The target is an MmcQ/YjbR family DNA-binding protein from Microbacteriaceae, with this sequence: MDDGVVERFLEGLAGAGAGFPFGEGTRVWKVGGKVFALETERFGRPVVSVKALPENVVHVVAGVDGIAPGYHLNKKHWVTVDAGGIVEPGLVLELIEESHAIVVASLPRRLRLTLDGTATGSLNGDR

Its site spans loops, strands and part of a helix. The binder is a 121-residue nanobody that starts as: EVQLVESGGGVVQPGGSLRLSCAASGFTFIIANGYWYRQAAGIERELIASISIDGSTKYVDSVKGRFTISRDNSENTMYLQMNSLRAEDTGLYYCAALIEDRETGNLSIYWGQGTLVTVSS

Backbone model:
């Protein structure tokens, strides 16, 4: 899966914004002021680090080649996912979407309601 | 709710040393990854050192061998030991961090207000 597909998917998530707060080597994606994805390279390969429920962290790290405990992150809550072709592309995108959902669910209710008005499904009008 | 508070800046002679501290406030918050930046007058802020939660460190060439970043997780504090200081090290030093809320695992980015280091002959 090429790098442009992951970036376009991230851009489409409700309230998602990106920047390089720590320099050009790592792109940081936030929603509601909280980080939900970090894009970087490891051993010349694109990787994306995402948040997961702790039980799912254990499951996917044990069960999927190309998924490891969060690189330079809290390994209870984060995984690092190869985005360069080792991990099935659909799974990469599912893990990104789940991270976004986990972080959104942790936001104050007022912020969550704002995101519903600008959500990924904004084209459907929700009203 | 979370604050990063720098301390340890001051005036020193060339060849001197200072130790900067950056403490994160908050009951459930910890420094996940920490960074030191410096800003000299008329220049953009520069990342000079970083430390990850795993203890890995990185430095820019201009400070390598002279500056050491470290952390004390029990005090939720990171440090910058600055040795062999030079006039060109003069500037405002900022800490920045990815801060983790231990209860949720969420990460947020915070900046300190800065501490001034002056190296004068």

Residues are numbered sequentially along each chain, without an antibody scheme. All structures and outcomes here come from computational predictions of the interface, and none is measured. Each candidate is made from, and compared with, the baseline, meaning the best design so far.

Binder L107, in CDR3, pairs its backbone with target V35 and rests against V35 and W78. Would L107E tighten or loosen the grip on the target?

Loosen it, by prediction. No reliable pose emerges, so the new contacts are unknown. A charged carboxylate is probably a poor match for these hydrophobic neighbours, and leucine stays.

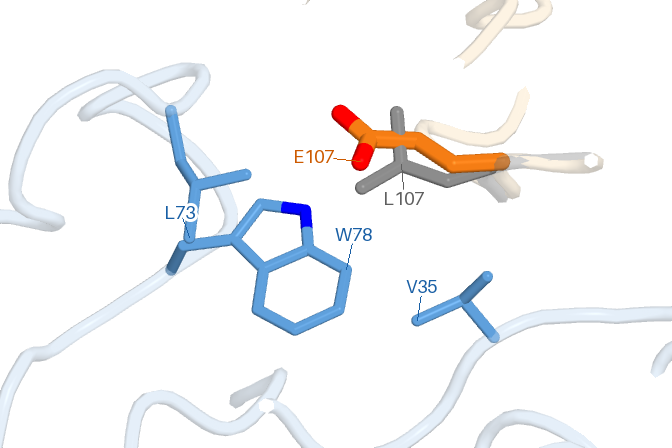
L107E beside target V35, L73 and W78, with the old side chain gray, the new one orange and target residues blue. The close-ups each come from a single predicted structure, whose polar contacts are dashed; the text follows the consensus of the predictions, so the two can differ.

Binder S52, in CDR2, touches and hydrogen-bonds to target H72, while L98 in CDR3 lies against target F22. Is S52R/L98T a better, worse or equivalent binder?

A worse binder is predicted, and its placement is uncertain. Arginine may crowd the histidine, or threonine may cover the phenyl ring poorly, but the two effects cannot be separated.

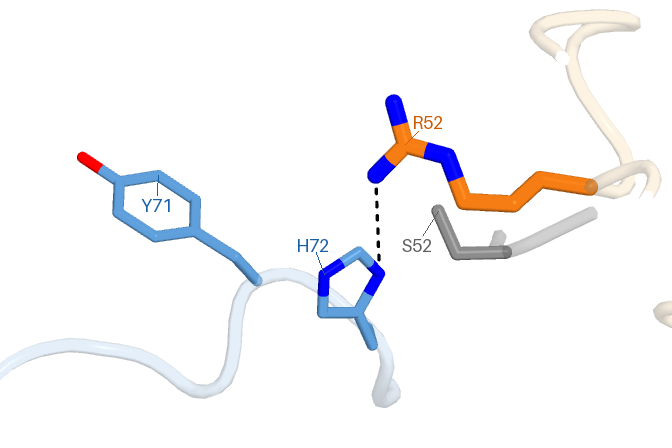
S52R near target Y71 and H72.

Binder N33, in CDR1, hydrogen-bonds to the backbone of target H72, and E100 in CDR3 contacts and hydrogen-bonds to target N74. What is the verdict on N33H/E100T?

Unfavourable, with weaker predicted binding. The complex cannot be modelled with confidence. Both mutations alter polar partners of the same target loop, so either could be responsible.

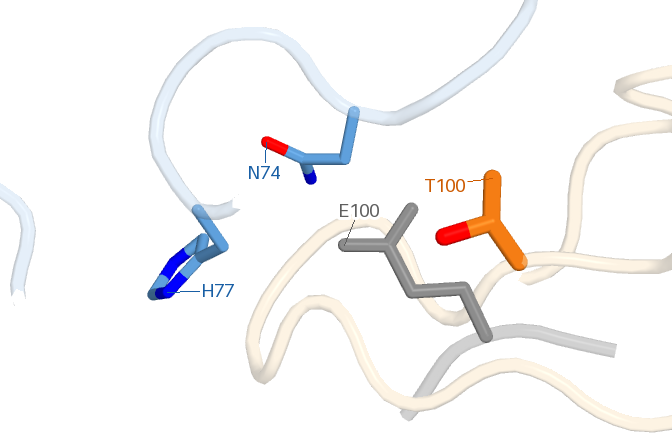
E100T near target N74 and H77.

L107F puts an aromatic ring where the binder's leucine meets target V35 and W78. Is it harmful or helpful?

Harmful, the prediction suggests, with no dependable pose to inspect. Since glutamate and phenylalanine both fall short, the position seems to depend on shape as well as hydrophobicity.

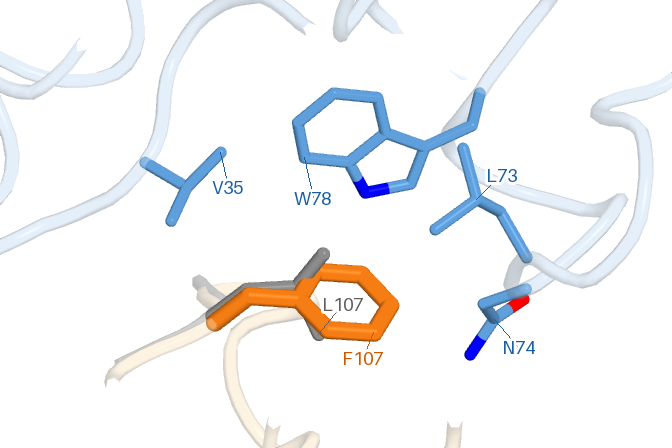
L107F among target V35, L73, N74 and W78.

Binder Y35, in CDR1, leans on target F22. Does Y35L favour or disfavour binding?

It disfavours computed binding and leaves the binder's position unresolved. Leucine is hydrophobic, but it may lack the broad, flat surface that tyrosine offers another ring. The starting design remains the baseline.

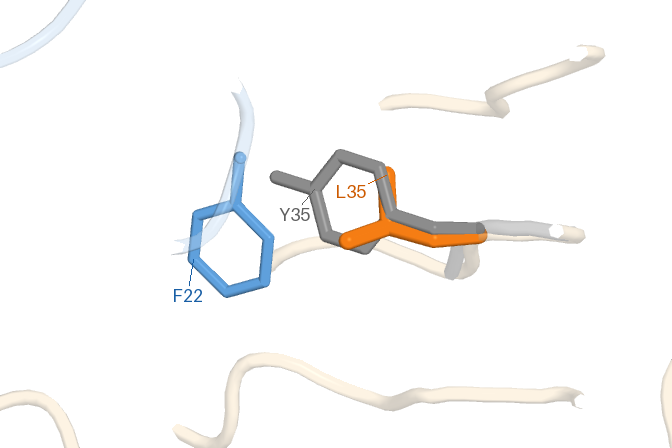
Y35L beside target F22, with the variant laid onto the earlier design's pose.

Binder S56, in CDR2, only grazes target H72. Briefly, what does S56D do to binding?

It improves predicted binding. Aspartate both hydrogen-bonds to H72 and sits against it, probably because a carboxylate reaches farther than serine's hydroxyl and readily accepts a bond from histidine. S56D joins the baseline.

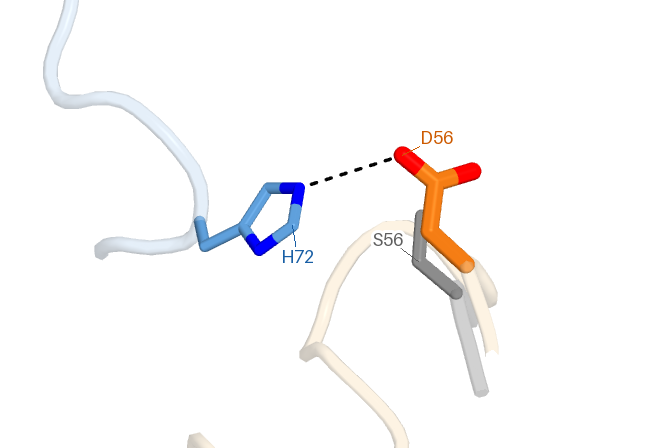
S56D next to target H72.

Binder E100 still touches and hydrogen-bonds to target N74. Would E100T alone tighten or loosen the grip?

The modelled grip loosens. Threonine scarcely reaches N74 and the hydrogen bond is gone, suggesting that glutamate's length matters. This mutation may therefore have contributed to the N33H/E100T result.

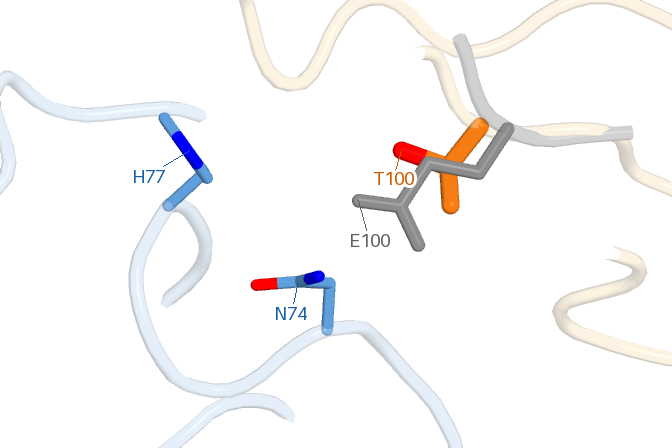
E100T with target N74 and H77.

Binder N106, in CDR3, hydrogen-bonds to the target's K51 and S106. Does N106G make a better, worse or equivalent binder?

A worse one, as computed. Glycine loses both bonds and keeps only faint contact with K51, while binder D54 loses a bond to the backbone of target H72. The asparagine amide likely serves as a bridge between a target strand and helix.

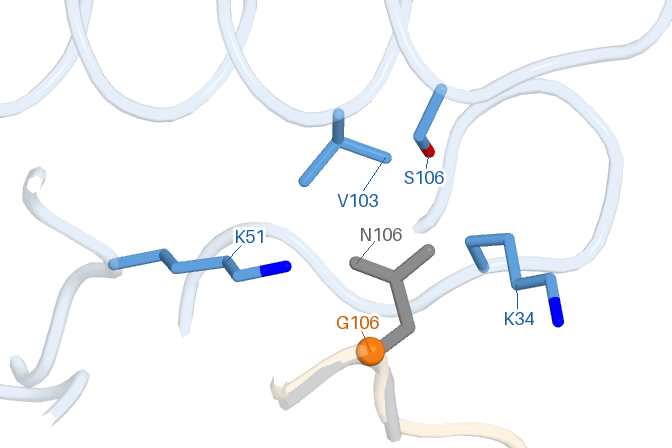
Binder mutation N106G facing target K34, K51, V103 and S106.

Y35R replaces the binder's ring against target F22 with a long, charged side chain. What is the verdict?

Unfavourable: binding is expected to weaken. Arginine keeps contact with F22 and adds a hydrogen bond to its backbone, but binder framework residue Y37 loses its bond to the backbone of target P21. Together with Y35L, this suggests that an aromatic ring suits the position.

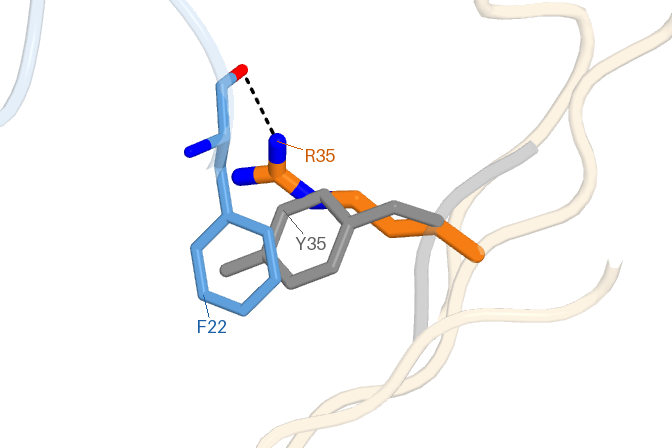
Y35R against target F22.

Binder N33 hydrogen-bonds to the main chain of target H72. Is N33T harmful or helpful?

Harmful, according to the model. Threonine preserves that bond, yet binder I53 loses contact with H72 and binder D54 loses its bond to the H72 backbone. A branched side chain here may disturb how neighbouring CDR2 meets the target loop.

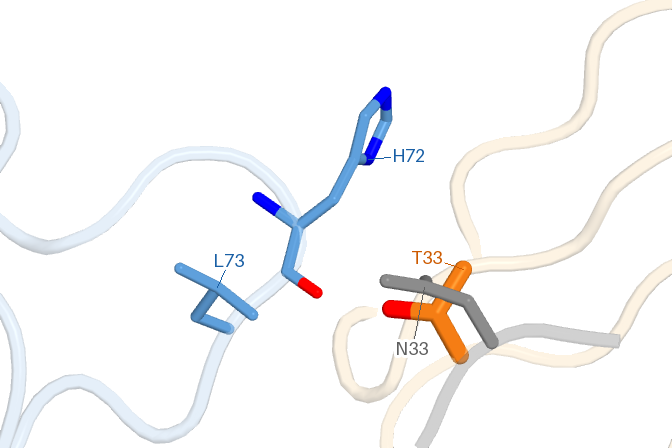
N33T alongside target H72 and L73.

Binder A32, in CDR1, has no consistent target contact, and binder S52 rests on target H72. Does A32I/S52Q favour or disfavour binding?

It favours binding in the prediction. Isoleucine reaches target L73, and glutamine maintains contact with H72. Elsewhere the binder gives up the D54 bond to the H72 backbone, D56 packing against H72, and L98 contact with target F22. The new hydrophobic contact may outweigh these losses, though neither mutation can be credited alone. Both join S56D in the baseline.

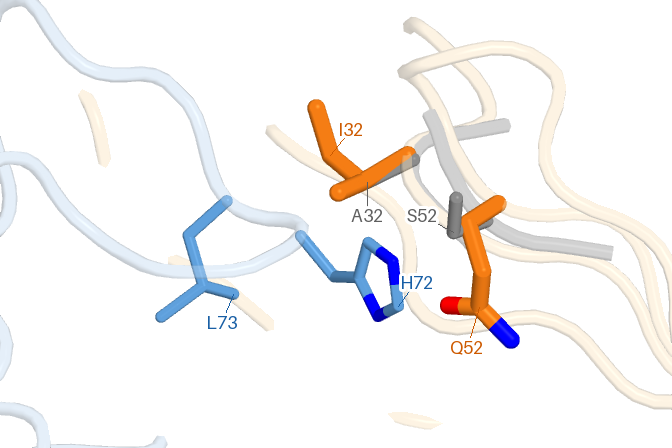
A32I/S52Q around target H72 and L73.

Binder I32 now touches target L73, and binder Q52 touches target H72. In brief, how does I32R/Q52S affect binding?

It impairs modelled binding. Arginine lies along L73 and bonds to the backbones of H72 and L73, while serine contacts and hydrogen-bonds to H72. Binder N33, however, loses its bond to that loop. Added hydrogen bonds may not repay this loss and the cost of partly burying a charge, although the mutations' shares are unknown.

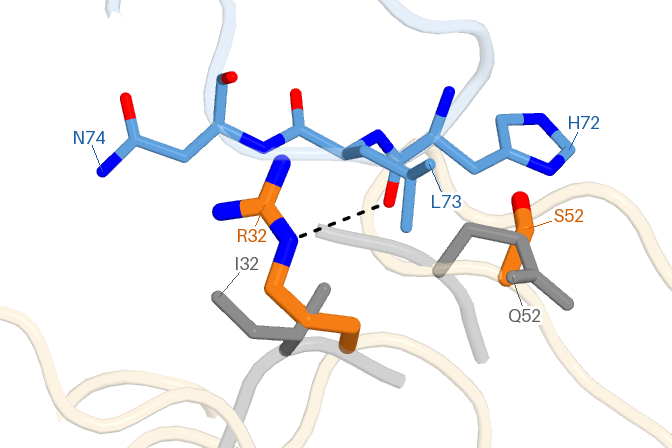
I32R/Q52S with target H72, L73 and N74.

Binder I53, in CDR2, presses against target H72. Would I53Y tighten or loosen the grip?

It is predicted to loosen it. Tyrosine merely brushes target H72, L73 and N74, even though binder D56 and L98 regain their packing against target H72 and F22, respectively. The larger ring apparently cannot settle as closely as isoleucine.

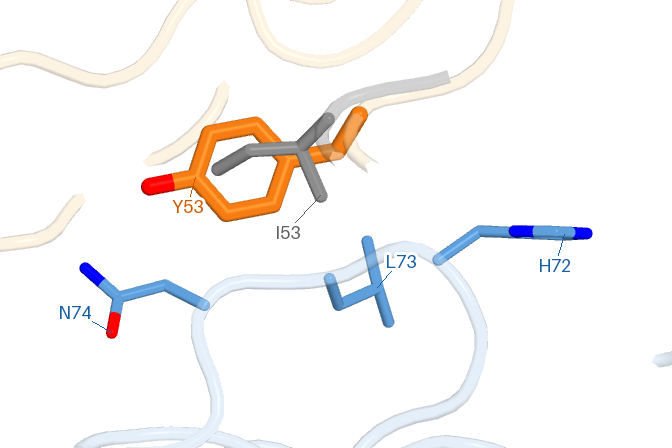
I53Y near target H72, L73 and N74.

Binder L107 retains its backbone pairing with target V35 and its contacts with V35 and W78. Is L107V better, worse or equivalent?

Worse, by computation. Valine keeps the same partners, while binder N33 loses its bond to target H72 and binder L98 regains target F22. The local contacts do not explain the result, but the three substitutions together suggest that leucine's size and shape fit best.

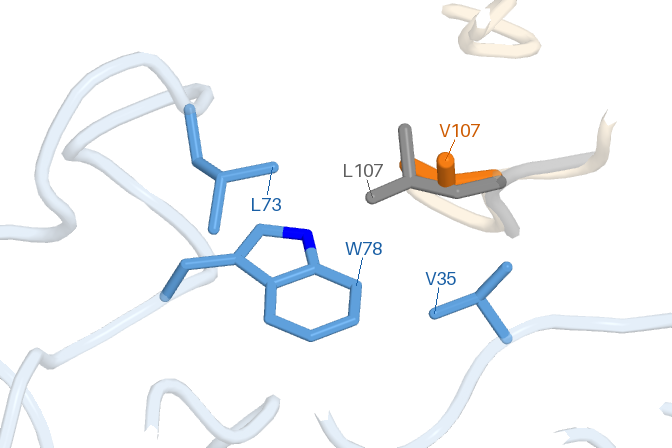
L107V beside target V35, L73 and W78.

Binder Y35 contacts target F22, and S108 in CDR3 hydrogen-bonds to target K34 and the backbone of target G33. What is the verdict on Y35R/S108T?

Unfavourable, with weaker computed binding. Arginine again touches F22 and bonds to its backbone, while threonine keeps only the K34 bond. Binder N33 loses its bond to target H72, and binder L98 regains F22. Y35R was unfavourable alone on an earlier baseline, so S108T need not be at fault.

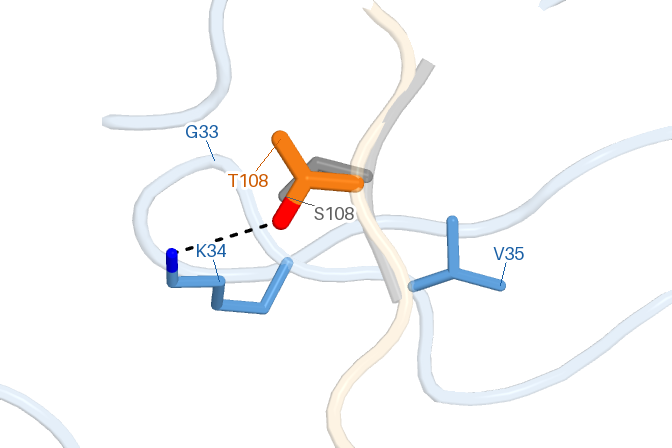
S108T next to target G33, K34 and V35.

Binder N106 lies against target K34 and bonds to target K51 and S106, while binder S108 bonds to target G33 and K34. Is N106D/S108R harmful or helpful?

Apparently harmful to predicted binding. Aspartate stays against K34 and forms salt bridges with both lysines, but loses the bond to target S106. Arginine keeps the G33 backbone bond and contacts G33 and K34, bringing its positive charge close to the lysine's. Binder L98 also regains target F22. Repulsion or the lost hydrogen bonds may outweigh the salt bridges, but neither mutation is tested alone.

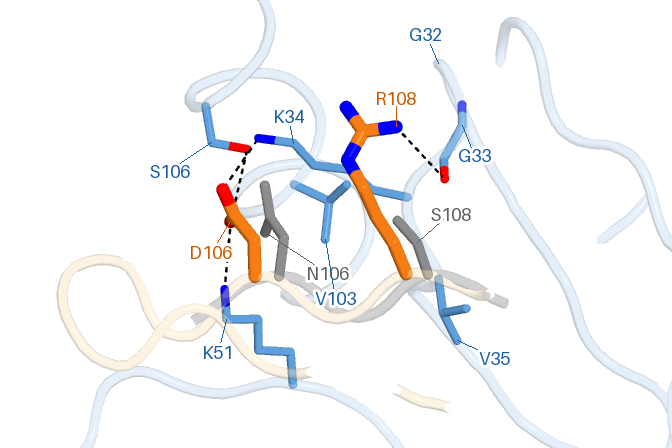
N106D/S108R among target G32, G33, K34, V35, K51, V103 and S106.

Binder G105, in CDR3, hydrogen-bonds through its backbone to target K51. Does G105H favour or disfavour binding?

It is expected to favour binding. In place of that bond, histidine rests against target H77 and hydrogen-bonds to it. A polar ring plausibly engages surface that glycine cannot reach. G105H is carried into the baseline.

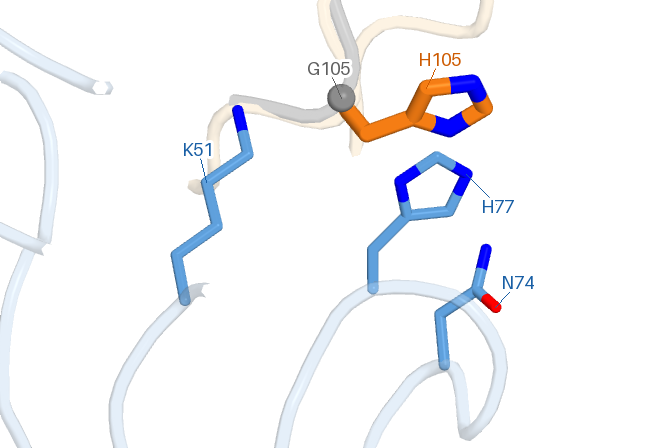
G105H with target K51, N74 and H77.

Binder N106 still touches target K34 and bonds to target K51 and S106. Briefly, what does N106Y do to binding?

It greatly impairs predicted binding. Tyrosine spreads across target K34, K51, I102, V103 and S106 but makes neither of asparagine's hydrogen bonds. Binder T104 also loses its backbone bond to K51, and binder S108 its bond to K34. The bulky ring probably disrupts a polar network that extra packing cannot replace, so asparagine stays.

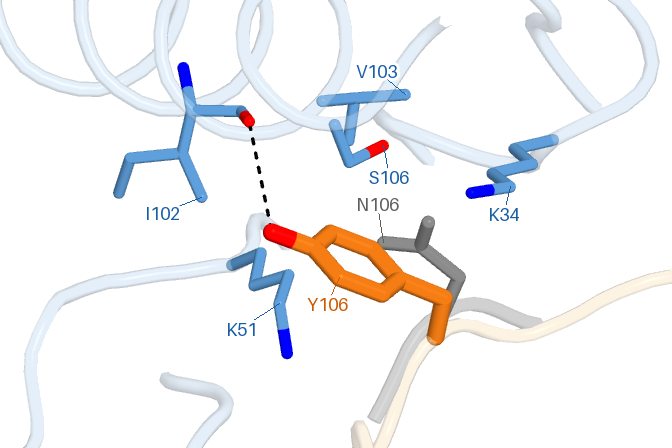
Binder mutation N106Y against target K34, K51, I102, V103 and S106.

The best design overall carries A32I/S52Q/S56D/G105H. It is predicted to bind far better than the starting nanobody, with a confidently modelled interface. Its sequence is: EVQLVESGGGVVQPGGSLRLSCAASGFTFIIINGYWYRQAAGIERELIASIQIDGDTKYVDSVKGRFTISRDNSENTMYLQMNSLRAEDTGLYYCAALIEDRETHNLSIYWGQGTLVTVSS

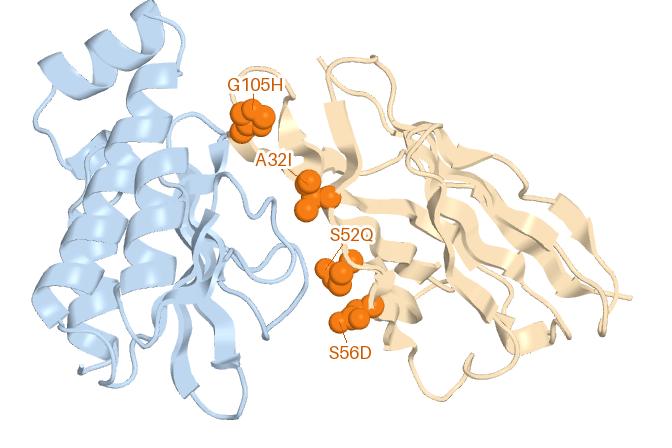
The whole final complex, with the target pale blue, the binder pale orange and the side chains of A32I/S52Q/S56D/G105H as orange spheres.

Along the target loop from H72 to H77, the predictions favour a mixture of close packing and hydrogen bonds. Aliphatic binder residues I32 and I53 cover target L73 and H72, with binder Q52 also against H72, although I32 and Q52 are supported only as a pair. The binder's polar side chains need suitable reach: a small amide at 33 for the H72 backbone, aspartate at 56 for its ring, glutamate at 100 for target N74, and histidine at 105 for target H77.

Elsewhere, the predictions favour an aromatic binder Y35 against target F22, and leucine at 107 against target V35 and W78, with its backbone paired to V35. Binder I109, which is never varied, covers target P21, F22 and V28. Around target K34, K51 and S106, the preferred arrangement is compact and polar, built from the binder's T104 backbone, N106 amide and S108 hydroxyl.

The changes to avoid are removing or greatly enlarging the side chain at binder position 106, shortening 100, branching 33, placing a large ring at 53, and trading away Y35 or L107. Arginine deserves caution at 32, 35, 52 and 108, since every candidate introducing it fares worse, though only Y35R is isolated. On this target, a new hydrogen bond or salt bridge often fails to improve predicted binding when it comes at the expense of existing bonds.